# Reading a minibinder's interface with a sheep galectin

The surface covered by this binder is mostly β-strand. It offers a patch of nonpolar side chains, bordered by charged and polar groups, short loops and the end of the protein chain. It belongs to a galectin from sheep (Ovis), a member of a family of sugar-binding proteins.

Target sequence: MDSLPNPYLQSASLTVCYMVKIKANLLSAFGKNPELQVDFGTGTGQGGNIPFRFWYCDGMVVMNTFTDGSWQKEEKVLTDAFVPGQPFELQFLVLEKEYQVFVKNKPICQFAHRLPLQSVKMLDVRGDIVLTSVDTL

The binder has 72 residues and meets this surface with an N-terminal loop and two helices.

Starting binder sequence: QKALSSAEEIALERLYLEVLIQLYKRLVRRYKNNPGKMSPKEFRRRLRILRELMRSARRNLAESERRAAQQQ

Predicted structure:
């Protein structure tokens, strides 16, 4: 059984109805809450814009935009969708006005576009996971 | 931070299913219209993923509709 690199980097070109499906196992370790991060970024590396960061730890999703050298207003959502030590299926659906986020095809949160969806050039998946697939559809 | 109502959940699940159907149609159209861009194996793999997602989305929607009907 092969896993993907972590961090996993893939070029992206978003359009309305673009979908990313991520399958991974969330790690379990004593004394540590596993983290998961998915960035829809510009691909310019350090200091570049991040139109959408999805970050999960310990029952909380935190979403934000990095623009003009700073993080903007955080949006936080509580969720029980991720269980340490268990596999998960995470979907991001890009719509005209927002990203819709699903785990195992159930909606968990959304994030309105703050920067144009066309500015996203890179998908970055990382964290305390064993990444088994990333499918763009 | 807001909890979804039954109606909002159903609406999102319907939208999700509609998008999956559009993605399925788009995949088929692009494969037919762009010979050699995607291997038959990769096409079948993506098609299987979309069919599985649609099946699961239909099941979730039916379950959500059943729960909403029980609350009436």
């Amino acid at each position: 059984m092969d896993s993907l690199p972590n961090p996993y980097l893939q070029s992206a070109s978003l359009t309305v109805c673009y979908m990313v499906k991520i399958k991974a196992n969330l790690l379990s370790a004593f004394g540590k809450n596993p983290e998961l991060q998915v960035d829809f970024g510009t691909g310019t590396g350090q200091g570049g814009n991040i139109p959408f960061r999805f970050w999960y730890c310990d029952g909380m999703v935190v979403m934000n935009t990095f623009t003009d050298g700073s993080w903007q207003k955080e949006e936080k959502v509580l969720t029980d969708a991720f269980v340490p030590g268990q596999p998960f299926e995470l979907q991001f659906l890009v719509l005209e006005k927002e990203y819709q986020v699903f785990v195992k095809n159930k909606p968990i949160c959304q994030f309105a576009h703050r920067l144009p969806l066309q500015s996203v050039k890179m998908l970055d998946v990382r964290g305390d996971i064993v990444l088994t697939s990333v499918d763009t559809l | 931070q807001k909890a979804l109502s039954s109606a909002e959940e159903i609406a999102l699940e319907r939208l999700y299913l509609e998008v999956l159907i559009q993605l399925y149609k788009r995949l088929v159209r692009r494969y037919k219209n762009n010979p050699g861009k995607m291997s038959p194996k990769e096409f079948r793999r993506r098609l299987r993923i979309l069919r599985e997602l649609m099946r699961s989305a239909r099941r979730n929607l039916a379950e959500s509709e059943r729960r909403a009907a029980q609350q009436q």

All structures and all changes in binding described here are computational predictions, with no measurement to confirm them. Each variant carries one substitution and is compared with the baseline, the best design up to that point.

## The rim around target K106 and P107

The E9N substitution, in helix 1 of the binder, leaves predicted binding about the same. The original glutamate only grazes target K106, and the shorter, neutral asparagine grazes target P107 instead. Binder R67 also no longer lies near the like charge of K106. One marginal contact replaces another, and the starting design remains the baseline.

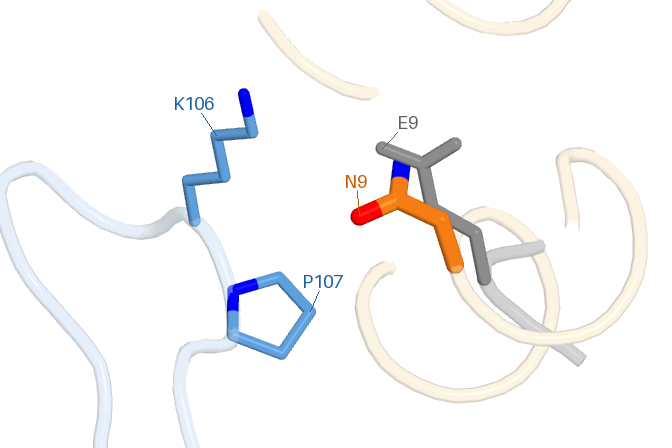
E9N beside target K106 and P107, with the old side chain in gray, the new one in orange and target residues in blue. Only one of the repeated predictions is pictured each time, with dashes for its possible hydrogen bonds; a bond that most other predictions lack is treated as absent in the text.

With E9Q, the binder is again predicted to bind about as tightly as the baseline. Glutamine keeps the length of glutamate without its charge, and it rests against target P107 where E9 brushed K106. The closer contact brings no evident benefit and is not carried forward.

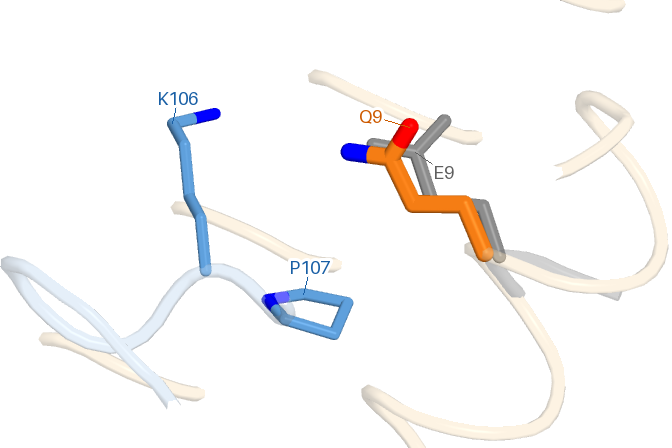
E9Q with target K106 and P107.

In helix 2, E63D makes no appreciable difference to predicted binding. Binder E63 lies just within reach of target K106, while aspartate, one methylene shorter, has no lasting contact with the target. The glutamate stays, although its faint contact seems to contribute little.

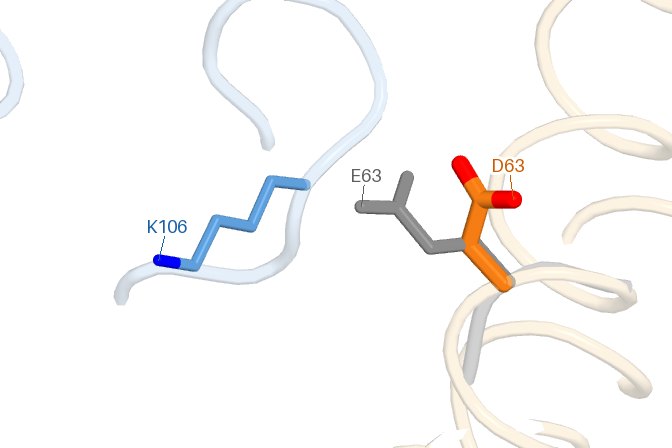
E63D near target K106.

The E9L variant is also predicted to bind much like the baseline. Leucine trades the light touch on target K106 for nonpolar packing against P107, and binder R67 again loses its proximity to K106. Since an acid, two amides and a hydrocarbon perform alike, position 9 appears to be a tolerant edge site. E9 is retained.

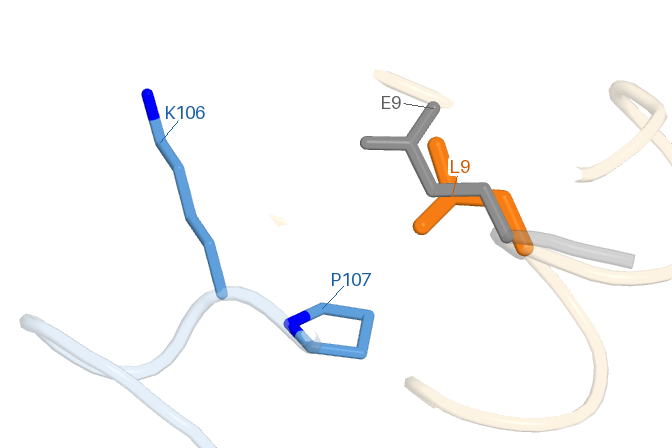
E9L alongside target K106 and P107.

## Helix 1 near target C17 and L137

L23I is predicted to make the binder bind more tightly. Leucine and isoleucine at this helix 1 position pack against the same target residues, C17, M19 and L137. What changes is shape, since isoleucine branches closer to the backbone. One turn along the helix, binder R26 gains a hydrogen bond to the backbone of target C17.

The new shape may suit the nonpolar patch better, or it may let R26 settle against the strand; the contacts cannot separate these explanations. A substitution can evidently matter even when its own partners stay the same. L23I joins the baseline.

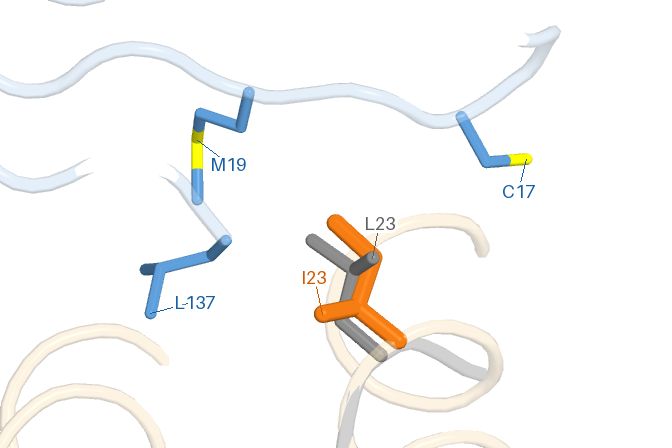
L23I against target C17, M19 and L137.

The R26L variant is predicted to bind far more weakly. In the baseline, binder R26 hydrogen-bonds to the backbone of both C17 and L137, the target's last residue. Leucine makes no stable contact with the target.

Arginine has a long reach and a tip rich in hydrogen-bond donors, well suited to exposed backbone oxygens. Leucine offers neither feature. The size of the loss suggests that this polar link is an important anchor, and R26 is kept.

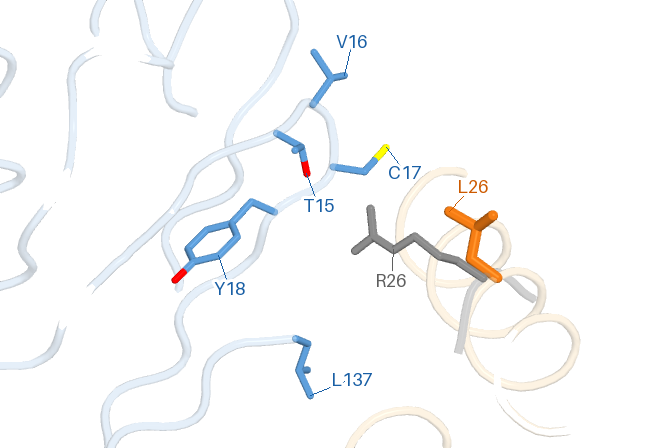
R26L near target T15, V16, C17, Y18 and L137.

## The N-terminal loop and the faces of both helices

Tighter binding is predicted for L4Y, in the binder's N-terminal loop. Leucine here touches only target P107. Tyrosine extends along P107, I108, C109 and Q110, forming hydrogen bonds with Q100, Q110 and the backbone of C109. Nearby contacts adjust too: binder Y16 gives up its hydrogen bond and packing with target N105 and meets L93, while binder N60 packs against N105.

Tyrosine combines a broad ring with a polar hydroxyl, which probably suits a stretch of target that offers both packing surface and hydrogen-bond partners. The baseline now carries L4Y as well as L23I.

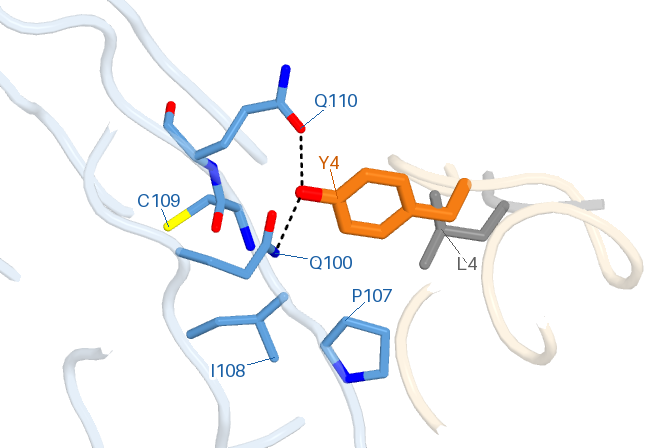
L4Y with target Q100, P107, I108, C109 and Q110.

I49E, in helix 2, is predicted to bind more weakly. In the current baseline, isoleucine makes only glancing contact with target K21, D135 and L137. Glutamate forms a salt bridge with K21 but also brings its negative charge close to D135. Binder N60 gains a hydrogen bond to the backbone of target N105, yet the salt bridge from binder R45 to D135 disappears, as does the packing of binder I23 on C17 and binder R46 on L137.

Repulsion from D135 and the disturbed neighbors plausibly outweigh the new ion pair. A charge has to suit its whole surroundings, and I49 stays.

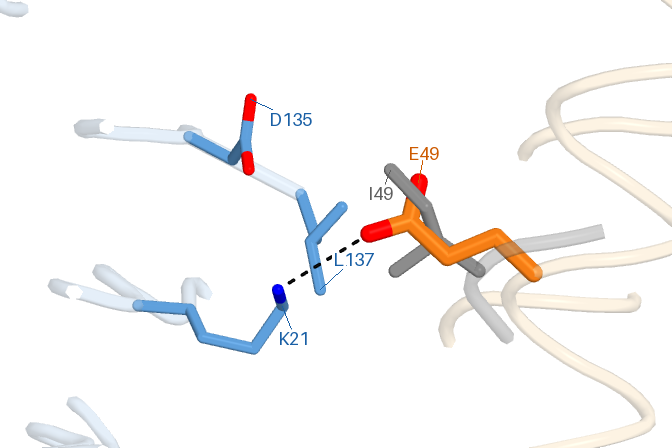
I49E among target K21, D135 and L137.

Y16I is predicted to weaken binding greatly. The tyrosine on helix 1 spans target M19, L93 and F102, whereas isoleucine reaches only F102. The binder shifts on the target, and its Y4 loses the hydrogen bond to Q100 along with the packing on P107 and I108.

Both side chains can pack against nonpolar groups, so the likely difference is size and shape. The flat ring seems to cover this patch and help seat the whole binder in a way that a compact branched residue cannot. Y16 is retained.

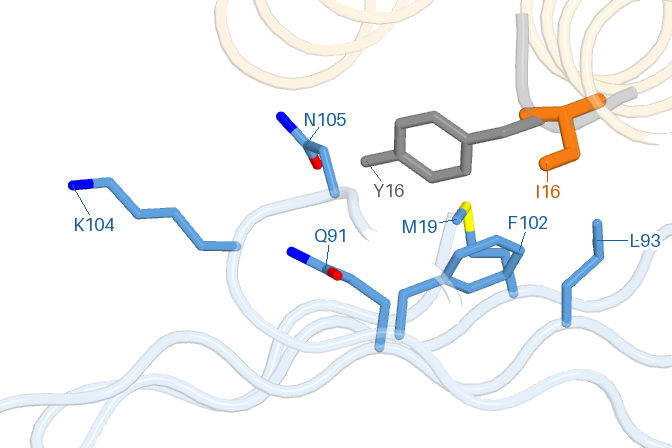
Y16I with target M19, L93, F102 and neighboring residues.

Back in the N-terminal loop, A3M has little effect on predicted binding. Alanine skims target V77 and I108, and the longer methionine finds no consistent contact. Added nonpolar bulk seems to offer nothing when it does not settle against the target, so the baseline keeps A3.

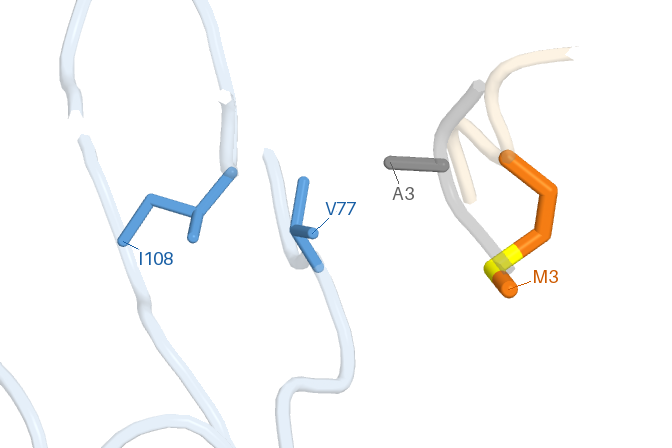
A3M near target V77 and I108.

## Around target D135 and L137

The R45Y variant is predicted to bind about as well as the baseline. Arginine on helix 2 forms a salt bridge with target D135; tyrosine hydrogen-bonds to that residue and packs against it. Elsewhere, binder Y16 loses contact with target M19. A neutral donor can apparently stand in for the positive charge here, but with no net advantage, R45 stays.

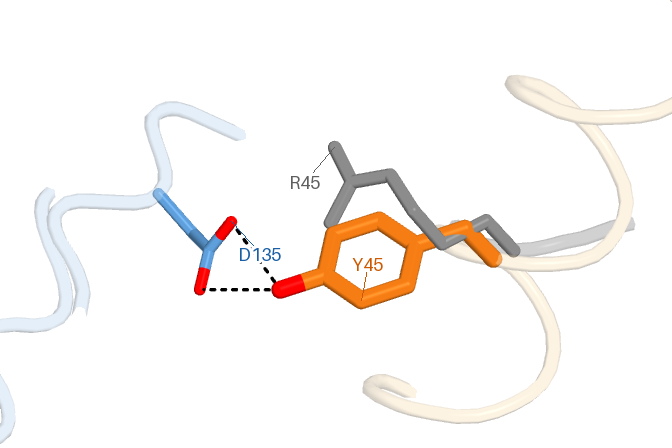
R45Y beside target D135.

Predicted binding is essentially unchanged by L50I. Either side chain at this helix 2 position packs against target L137. Binder R26 gains a hydrogen bond to the backbone of target V16, while binder I23 loses its packing on C17, and these changes may offset each other. The same exchange of isomers that helps at position 23 is thus neutral here, and it is not adopted.

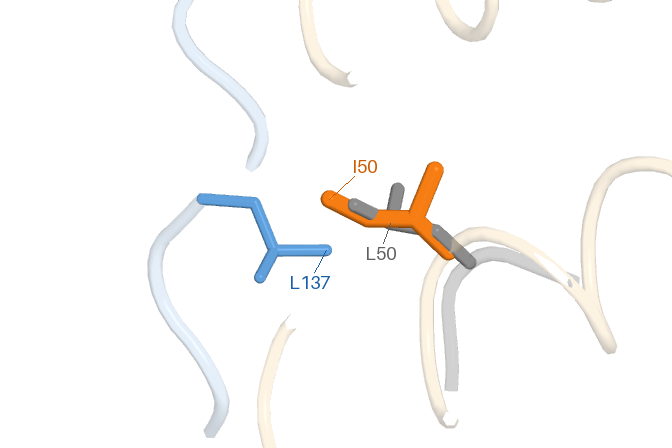
L50I against target L137.

## The target's 104–110 segment and other contacts

Reversing a charge on helix 1 with E13R gives weaker predicted binding. In the baseline, binder E13 forms a salt bridge with target K106. Arginine replaces this with a hydrogen bond to the backbone of N105, and binder Y4 stops packing on target C109. The new bond probably fails to make up for the lost attraction to the lysine. E13 is kept.

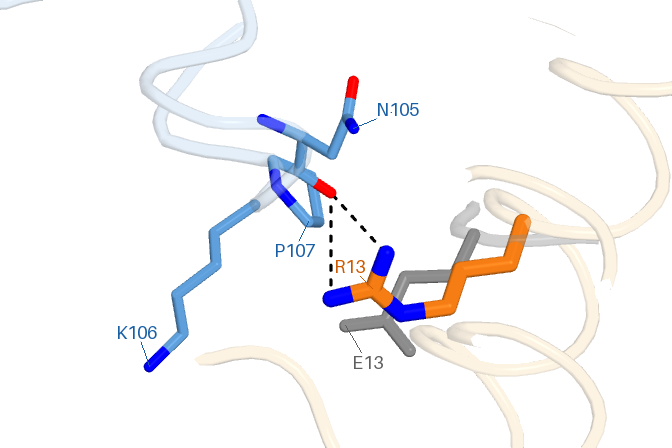
E13R with target N105, K106 and P107.

The Y4I variant is predicted to bind more weakly than the baseline. Isoleucine only brushes target P107, giving up the tyrosine's packing from P107 through Q110 and its hydrogen bonds to Q100, C109 and Q110. Binder Y16 returns from target L93 to N105, and binder N60 loses its packing on N105, undoing the adjustments seen with L4Y.

Leucine and isoleucine both fall short of tyrosine, which supports the idea that this site rewards reach and hydrogen bonding together. Y4 remains.

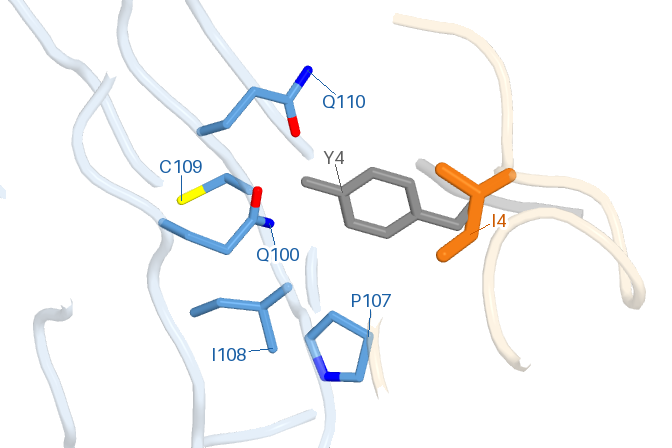
Y4I with target Q100 and P107 through Q110.

For L53M, in helix 2, the prediction is no clear change in binding. Leucine packs against target K21, and the more flexible methionine reaches L137 as well. Binder Q1 and E13 pick up packing on target V77 and P107, respectively, and binder N60 gains a hydrogen bond to the backbone of N105. Meanwhile, binder Y16 loses target L93 and binder R46 loses L137. The contacts seem to be redistributed without a net gain, so L53 stays.

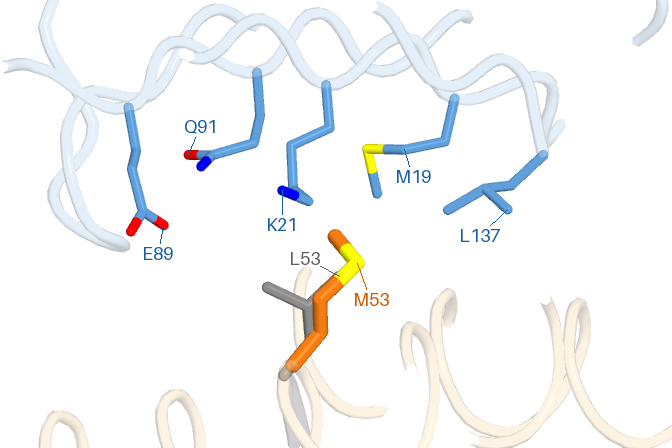
L53M with target K21, L137 and surrounding residues.

A3T leaves the binder's predicted binding level with the baseline. Like methionine, the small polar threonine loses alanine's faint contact with target V77 and I108 and gains nothing steady. Position 3 appears to contribute little, even though it is next to Y4. The substitution is not carried forward.

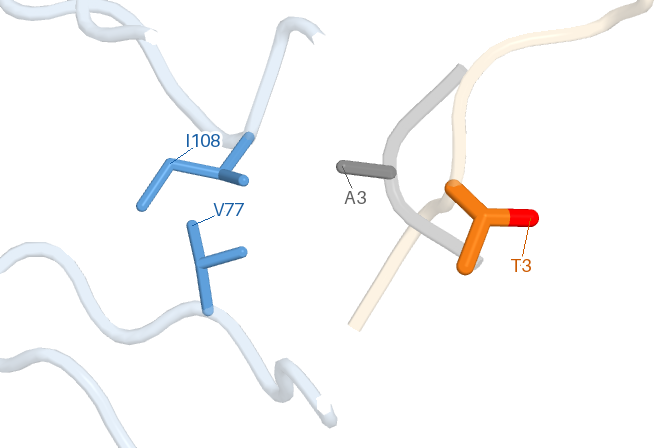
A3T near target V77 and I108.

## What this galectin surface favors

The best design overall combines L23I and L4Y. It is predicted to bind far more tightly than the starting design, and its interface is modelled with confidence.

Final binder sequence: QKAYSSAEEIALERLYLEVLIQIYKRLVRRYKNNPGKMSPKEFRRRLRILRELMRSARRNLAESERRAAQQQ

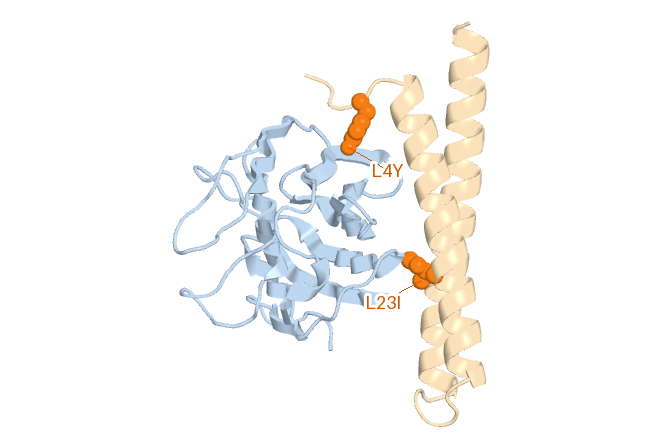
The final complex, with the target in pale blue, the binder in pale orange and the side chains that differ from the start as orange spheres.

The predictions favor a well-fitted nonpolar center. Binder position 16 calls for a broad aromatic side chain across target M19, L93 and F102, and position 23 prefers isoleucine to leucine against C17, M19 and L137. Binder L12, V19 and L20 complete this surface, though no variant tests them.

Around that center, the predictions favor specific polar partners: tyrosine at binder position 4 for target Q100 and the P107–Q110 strand, arginine at 26 for the backbone of C17 and L137, and glutamate at 13 for K106. Helix 2 is more accommodating, accepting arginine or tyrosine at 45, leucine or isoleucine at 50, and leucine or methionine at 53. Binder positions 3, 9 and 63 are indifferent to the substitutions tried.

The changes to avoid, according to these predictions, are small aliphatic replacements for the tyrosines at 4 and 16, loss of the long hydrogen-bond donor at 26, a positive charge at 13 near target K106, and a negative charge at 49 near target D135.